Our target is a DinB family protein from Paenibacillus: MKASALLSQAEVVRAITLQAVESMREEEADVQPEGFNNTIRWHLGHIYLVQERLAFHYAGFPVDVPPSYIDLFGNGTKPSDWTVEPPSLAELGVRLQEQPGRIRTLLGEKLLEPPAIPFQRFNGKLDTIGAIVGYSLYHEGLHMAAIKQLKKSFMPQQLQ

We start from this 94-residue minibinder: GIESYQEAIEFARELNSEALDQLDEKMKEELAEYYSEFSTEELEAKLERLYARGKKILEALKNGEPEGDIDDVIEEAANLAIQIFFIAKELQSR

Here is the predicted structure of the unmutated complex.
Amino acid sequence: MKASALLSQAEVVRAITLQAVESMREEEADVQPEGFNNTIRWHLGHIYLVQERLAFHYAGFPVDVPPSYIDLFGNGTKPSDWTVEPPSLAELGVRLQEQPGRIRTLLGEKLLEPPAIPFQRFNGKLDTIGAIVGYSLYHEGLHMAAIKQLKKSFMPQQLQ
Amino acid sequence: GIESYQEAIEFARELNSEALDQLDEKMKEELAEYYSEFSTEELEAKLERLYARGKKILEALKNGEPEGDIDDVIEEAANLAIQIFFIAKELQSR
């Protein structure tokens, strides 16, 4: 797969994520139905935070992460533990919309280069910046699936 | 329980020193500033909860019995180490 195809794939995956929440009201993003550990707002913030790490941190670039996102959306966090106000859907939407363009601009000619910081998952090495970006699309897909299940649990069918 | 803030700092390194060592300088400065805006009472409550969770994770890892997917547990440990370290550093400086 060529570098341009990987970048196009990242943009398509993000567009699908953003479309899944396109018409969502602020209060709906905080609904936590029985059996769910997190909310749509949490999943959106988590997608953004983890993408900053996978795309930029491992490539040796500074991440664009408000420090509150570590308290709000880091691995192991959950909405019931929040002690600061989370970002609005509008703020998350802007960050999520802009992130693929930053990947293209900063990493588009570096995708075949080795990462500045090694990354390994399940005993497999991802030895290029592009391989780690590719992994990040899988991660986003997992959380988008959770978002879609959350929507099905509380939203009318005509809005899906 | 936490015996001292220095103990919590050392615990954060035991939990995941790699996550701490890999933070860029800008993020370190922003985290320090972020936690400086909380009251001592708020930070102590956060630290108590996070430290207790971190202790459970570290014990499970040492016993070879992580809760769930090992890679997910390691990522949680990384996030906890960052939080514990910067909260404890702020409290120690007060």

The site centres on a helical stretch of the target, where Pro67 and Ile70 offer nonpolar surface beside the negatively charged Asp71. Loops flank it, carrying Val65, Asn75 and Thr83, and a strand contributes Arg121. All the structures and binding effects we discuss are computed, not measured. At each step we compare a variant with the working design, the best so far.

## Step 1: Glu75Asn, Glu76Asn

Both binder glutamates touch target Asn75, and Glu76 also meets target Gly76. With asparagines, predicted affinity is about the same. The contacts persist, and new hydrogen bonds reach target Arg121 and the Gly76 backbone. Neither charge seems essential, but we keep the starting design.

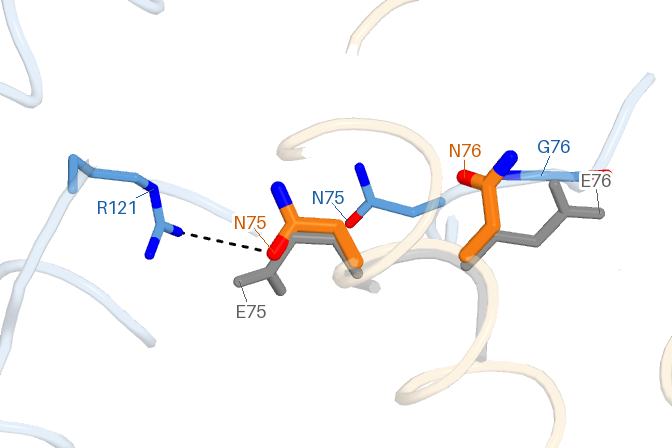
Glu75Asn and Glu76Asn beside target Asn75, Gly76 and Arg121, with old side chains gray, new ones orange and target residues blue. In every panel, a dashed line is a polar contact in that particular model; the text goes by what most predictions agree on, which may be fewer bonds.

## Step 2: Tyr35Arg, Arg49Asn, Glu75Asp

Binder Tyr35 hydrogen-bonds to target Asp71, Arg49 forms a salt bridge with target Asp81, and Glu75 touches target Asn75. The variant comes out far behind in the prediction. It cannot be placed reliably; losing those polar pairings may be why.

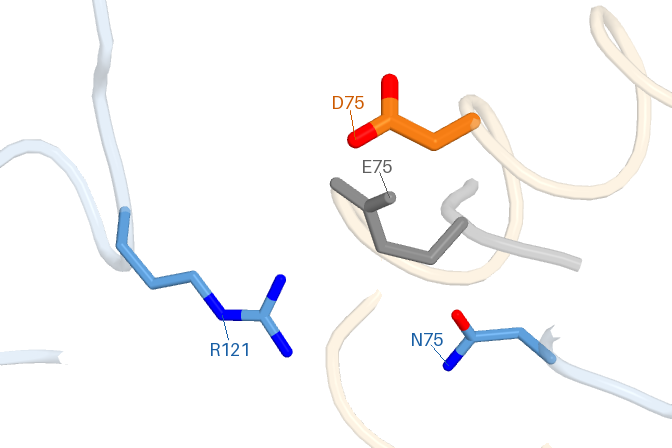
Glu75Asp, overlaid on the earlier pose, near target Asn75 and Arg121.

## Step 3: Gln22Leu, Asp72His

Binder Gln22 rests against target Ile117, while Asp72 pairs with target Arg121. Together, these edits are expected to hurt. Leucine adds a contact with target His57, but histidine finds no steady partner, so the lost salt bridge may outweigh the extra packing.

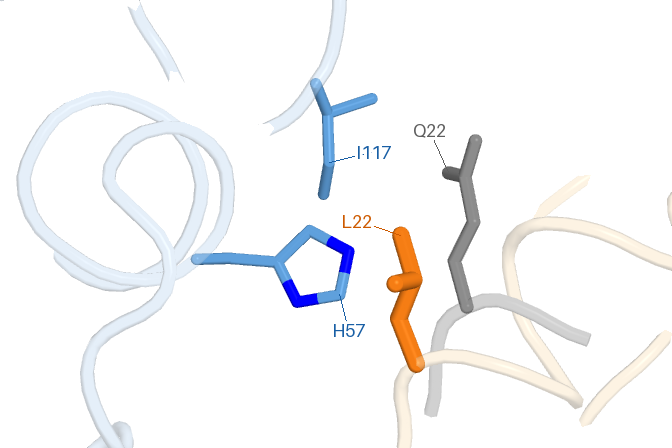
Gln22Leu beside target His57 and Ile117.

## Step 4: Gln22Tyr, Asp24Met, Tyr35Lys

On the binder, Gln22 meets target Ile117, Asp24 grazes target Pro62 and Val63, and Tyr35 bonds to target Asp71. Predicted affinity is far lower, and no dependable arrangement emerges. As in step 2, a flexible, positive side chain may be a poor substitute for tyrosine, even beside an acid.

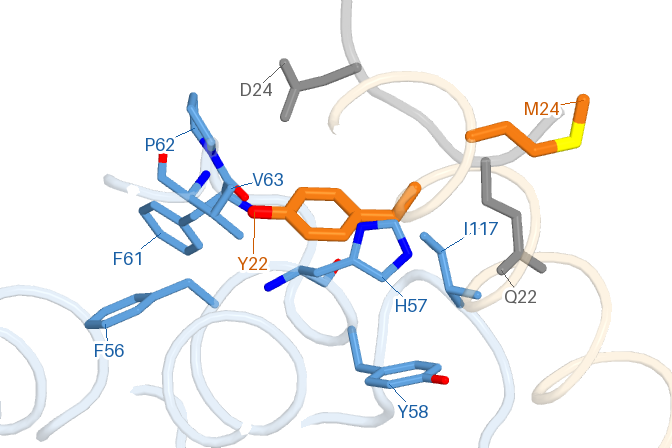
Gln22Tyr and Asp24Met, overlaid on the earlier pose, near target His57, Pro62, Val63 and Ile117.

## Step 5: Tyr34Leu, Ile82Val

Binder Tyr34 lies across target Pro67, Ser68 and Asp71, hydrogen-bonding to the last; Ile82 just brushes target Ile70. This pair is far inferior by the score. We get no trustworthy complex, but leucine lacks both ring and hydroxyl, a plausible cause.

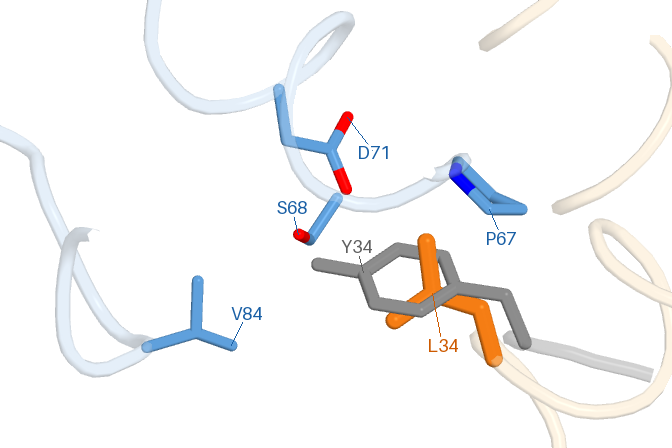
Tyr34Leu beside target Pro67, Ser68 and Asp71.

## Step 6: Asp72Gly, Asn79Gly

Binder Asp72 pairs with target Arg121, while Asn79 hydrogen-bonds to the target's Ile70 backbone and touches its Gly74. The variant is predicted to bind far worse, and its placement is uncertain. Glycines remove those side chains and may also loosen the binder's helix.

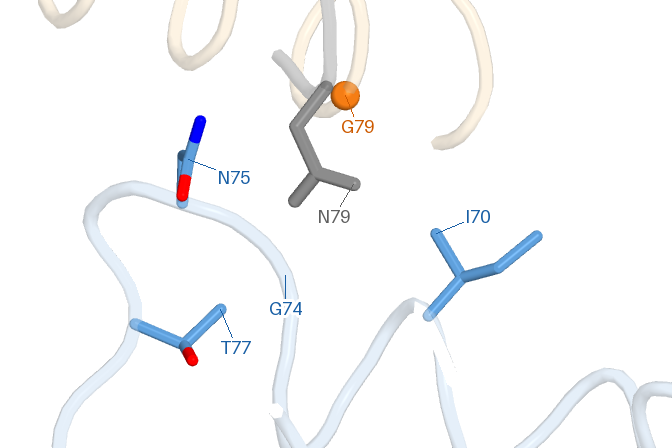
Asn79Gly beside target Ile70, Gly74 and Asn75.

## Step 7: Glu30Lys, Tyr35Leu

Binder Glu30 leans on target Pro67, and Tyr35 bonds to target Asp71. The prediction puts this variant far behind, without a settled binding mode. Every replacement of Tyr35 so far removes its phenol group, which may matter, though none comes alone.

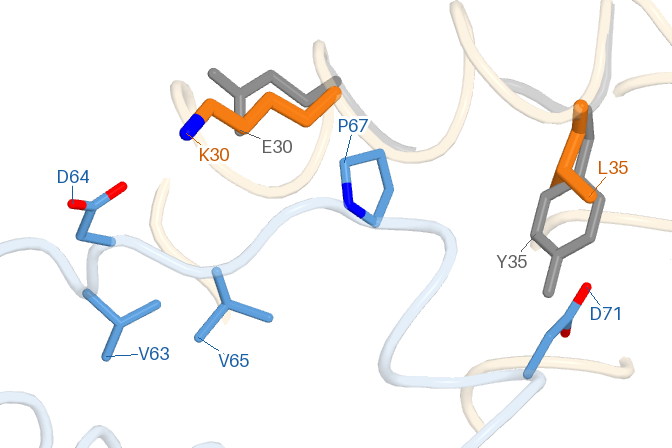
Glu30Lys and Tyr35Leu, overlaid on the earlier pose, near target Pro67 and Asp71.

## Step 8: Leu31Phe, Tyr34Trp, Lys46Ala

Binder Leu31 covers target Pro67 and Ile70, Tyr34 spans target Pro67, Ser68 and Asp71, and Lys46 bonds to target Asp71 and Thr83. These edits are expected to hurt greatly. No reliable contacts emerge; larger rings may crowd the site, while alanine gives up a salt bridge.

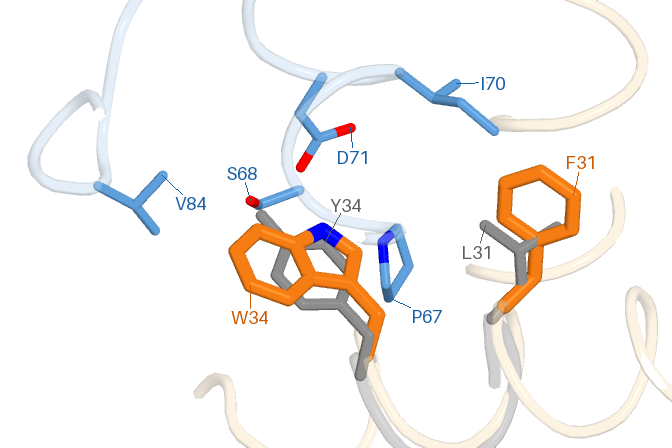
Tyr34Trp and Leu31Phe, overlaid on the earlier pose, near target Pro67, Ile70 and Asp71.

## Step 9: Leu31Phe, Glu75Leu

Again we edit binder Leu31, over target Pro67 and Ile70, now with Glu75, beside target Asn75. Predicted affinity is much lower. Phenylalanine keeps the same partners, the new leucine meets target Arg53, and binder Arg49 loses target Asp81. Perhaps the bulkier ring shifts the fit.

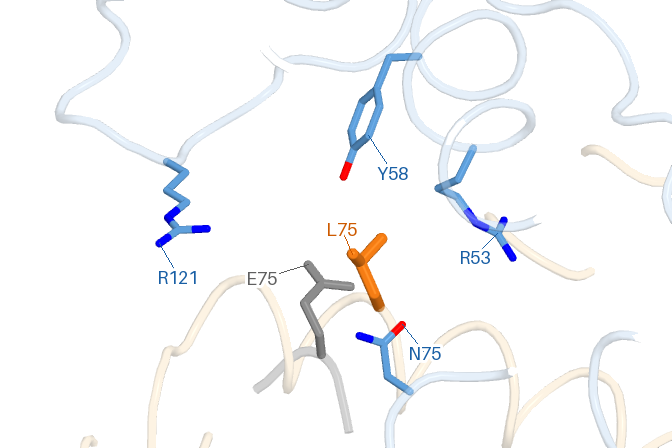
Glu75Leu among target Arg53, Tyr58, Asn75 and Arg121.

## Step 10: Glu75Tyr, Glu76Leu

We return to the binder glutamates by target Asn75 and Gly76. The variant comes out about level in the prediction. Tyrosine contacts target Asn75 and Arg121, while leucine only skims the loop. Bonds gained and lost elsewhere may cancel. Our working design is still the starting one.

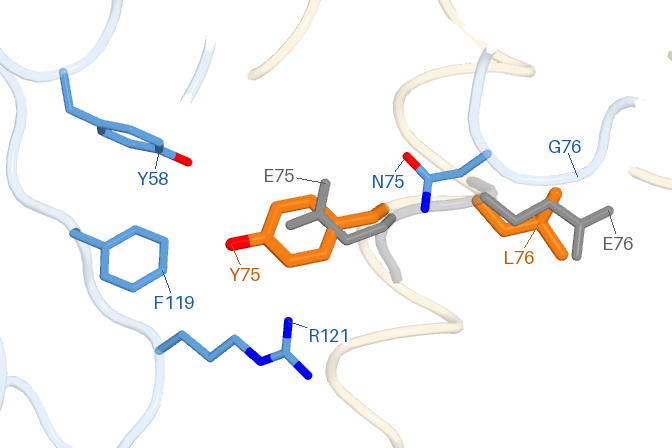
Glu75Tyr and Glu76Leu beside target Asn75, Gly76 and Arg121.

## Step 11: Met27Leu, Ala78Ile

Binder Met27 touches target Val65, and Ala78 has no steady partner. This variant is predicted to bind far better, so both edits enter the working design. Leu27 now sits against target Ile70, and Ile78 just reaches target Arg53. Elsewhere, binder Asp24 meets target Pro62, though Asp72 loses its salt bridge. Snugger packing is a plausible reason, but we cannot divide the credit.

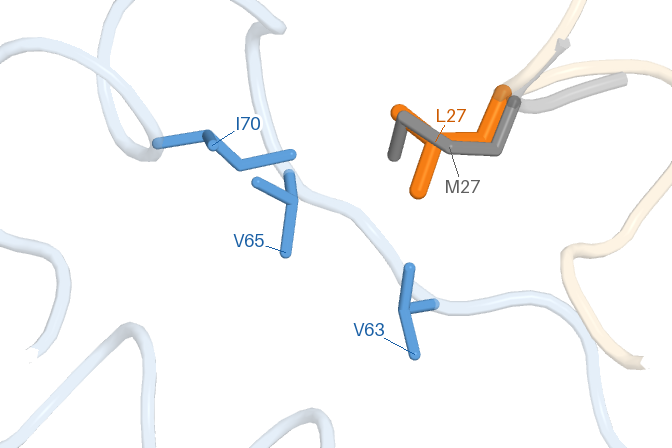
Met27Leu beside target Val63, Val65 and Ile70.

## Step 12: Glu42Lys, Lys46Ile, Gln83Arg

Binder Glu42 has no steady target contact, Lys46 bonds to target Asp71 and Thr83, and Gln83 hydrogen-bonds to that same aspartate. The trio is superior by the score, and we carry it forward. Lys42 hydrogen-bonds to the backbone of target Thr83, Ile46 rests against that threonine, and Arg83 touches target Ile70 while forming a salt bridge with target Asp71. Arginine apparently takes over the charge pairing that Lys46 supplied.

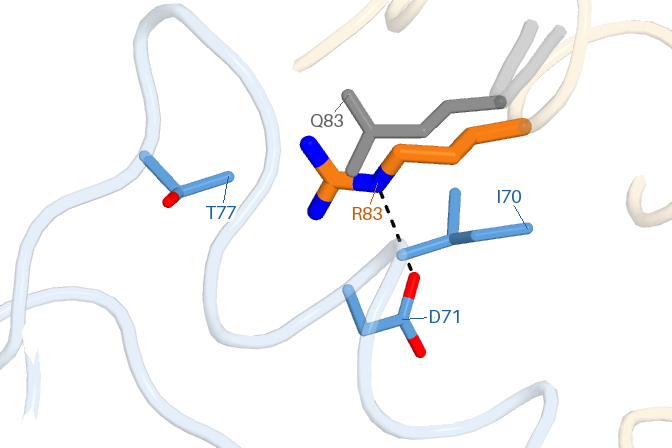
Gln83Arg beside target Ile70, Asp71 and Thr77.

## Step 13: Leu31Phe, Tyr34His, Asn79Ser

Binder Leu31 and Tyr34 cover the patch around target Pro67, and Asn79 bonds to the target's Ile70 backbone. The result is far inferior by the score. Phenylalanine keeps its partners and histidine still bonds to target Asp71, but serine touches target Ile70 without the backbone bond, and binder Leu27 loses its contact there. A poorer fit around that isoleucine may be responsible.

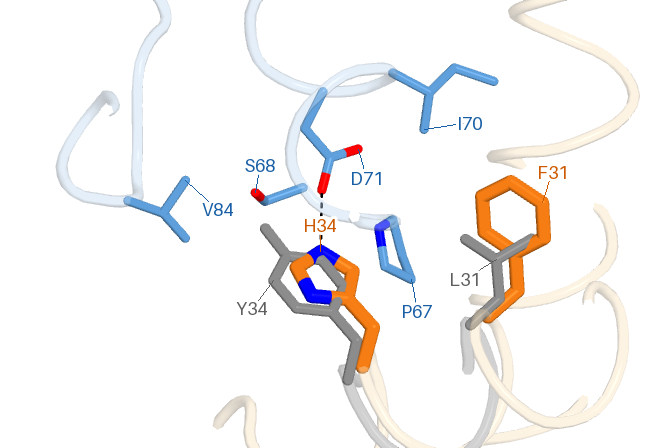
Tyr34His and Leu31Phe beside target Pro67, Ile70 and Asp71.

## Step 14: Tyr34Arg, Ile46Gln

Binder Tyr34 spans target Pro67, Ser68 and Asp71, while Ile46 touches target Thr83. Predicted affinity is far lower, with no convincing placement. Arginine could pair with aspartate, but probably cannot reproduce the ring's fit against proline.

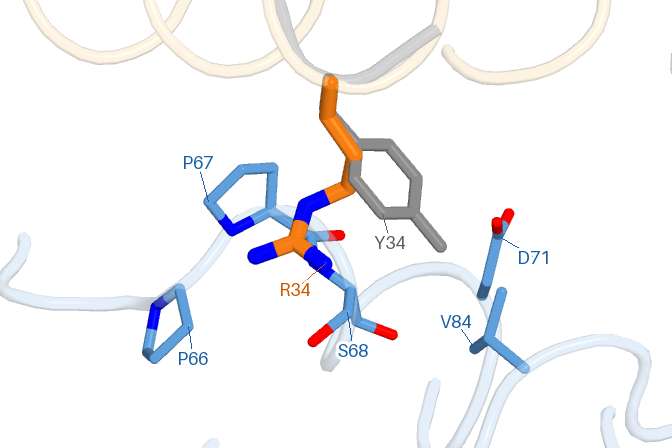
Tyr34Arg, overlaid on the earlier pose, near target Pro67, Ser68 and Asp71.

## Step 15: Glu30Asn, Arg49Ile

Binder Glu30 touches target Pro67, and Arg49 pairs with target Asp81. The edits are expected to make little difference, and we leave them out. Asparagine keeps the proline contact, while isoleucine has no steady partner. That salt bridge seems dispensable, although a new bond from binder Asp24 to the target's Val63 backbone may compensate.

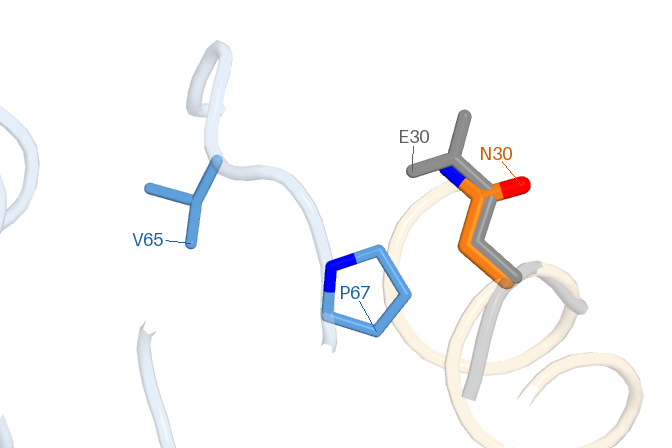
Glu30Asn beside target Val65 and Pro67.

## Step 16: Tyr34Glu, Ile46Lys, Asn79Glu

Binder Tyr34 bonds to target Asp71, Ile46 meets target Thr83, and Asn79 bonds to the target's Ile70 backbone. This combination falls far behind in the prediction. Its geometry is uncertain, but the added acids could be repelled by target Asp71.

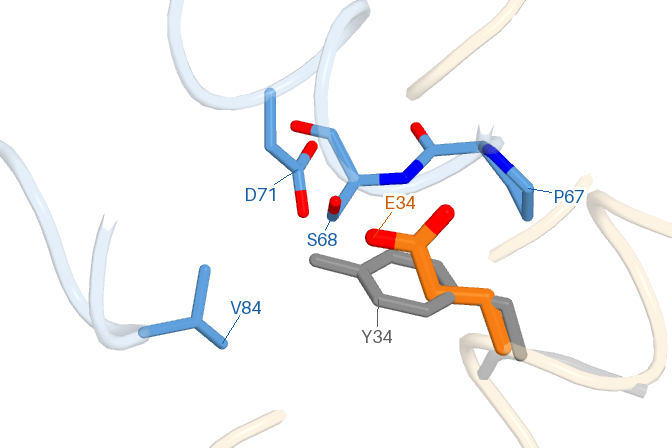
Tyr34Glu, overlaid on the earlier pose, near target Pro67, Ser68 and Asp71.

## Step 17: Tyr34Ile, Arg83Lys

Binder Tyr34 and Arg83 both engage target Asp71. The variant is predicted to bind much worse, and we cannot trust its placement. Lysine preserves the charge, so suspicion falls again on losing tyrosine, though arginine's reach may matter too.

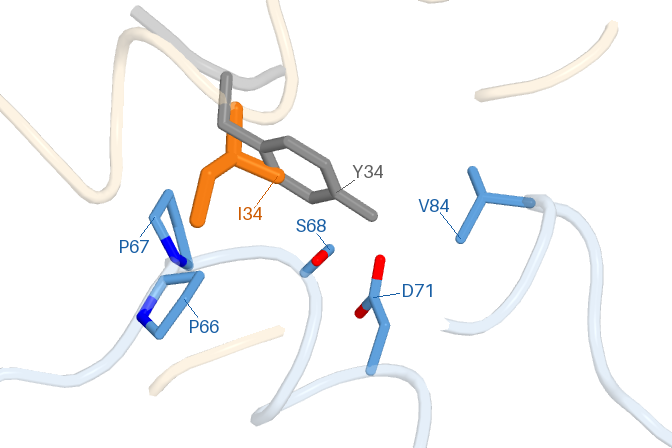
Tyr34Ile, overlaid on the earlier pose, near target Pro67, Ser68 and Asp71.

## Step 18: Leu27Met, Ile70Leu

Binder Leu27 touches target Ile70, while the binder's own Ile70 has no steady target contact. Predicted affinity is essentially unchanged, so the working design stays. Methionine returns to target Val65, and the new leucine finds no partner. This suggests, without isolating it, that Ala78Ile mattered more in step 11.

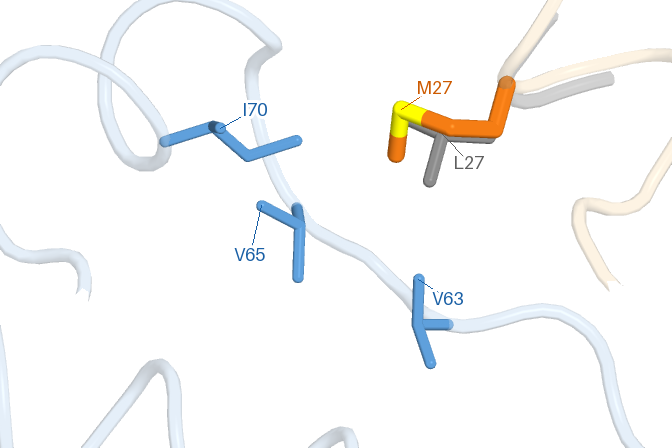
Leu27Met beside target Val63, Val65 and Ile70.

## What the target asks of a binder

The best design combines Met27Leu, Glu42Lys, Lys46Ile, Ala78Ile and Gln83Arg. It has a confidently modelled interface and comes out far ahead of the start in the prediction.

Here is its sequence: GIESYQEAIEFARELNSEALDQLDEKLKEELAEYYSEFSTEKLEAILERLYARGKKILEALKNGEPEGDIDDVIEEAINLAIRIFFIAKELQSR

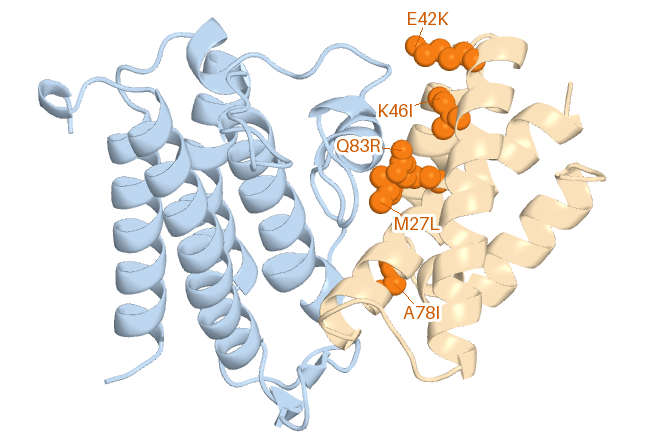
The final complex, with the target pale blue, the binder pale orange and side chains that differ from the start as orange spheres.

The predictions favor a binder that covers target Pro67 and Ile70 and surrounds target Asp71 with hydrogen-bond donors and a positive charge. On the binder, that means leucine at 31, tyrosines at 34 and 35, and arginine at 83, with the Asn79 amide reaching the target backbone. They also favor nonpolar side chains at binder positions 27, 46 and 78 and lysine at 42, although those gains come in combinations. Binder positions 30, 49, 75 and 76 tolerate some substitutions.

The predictions argue against replacing either tyrosine or Asn79, enlarging Leu31 to phenylalanine, putting glycines in the contacting helix, or bringing acids near target Asp71. Each warning rests on grouped edits, but together they favor preserving this core and refining the packing and charge pairing around it.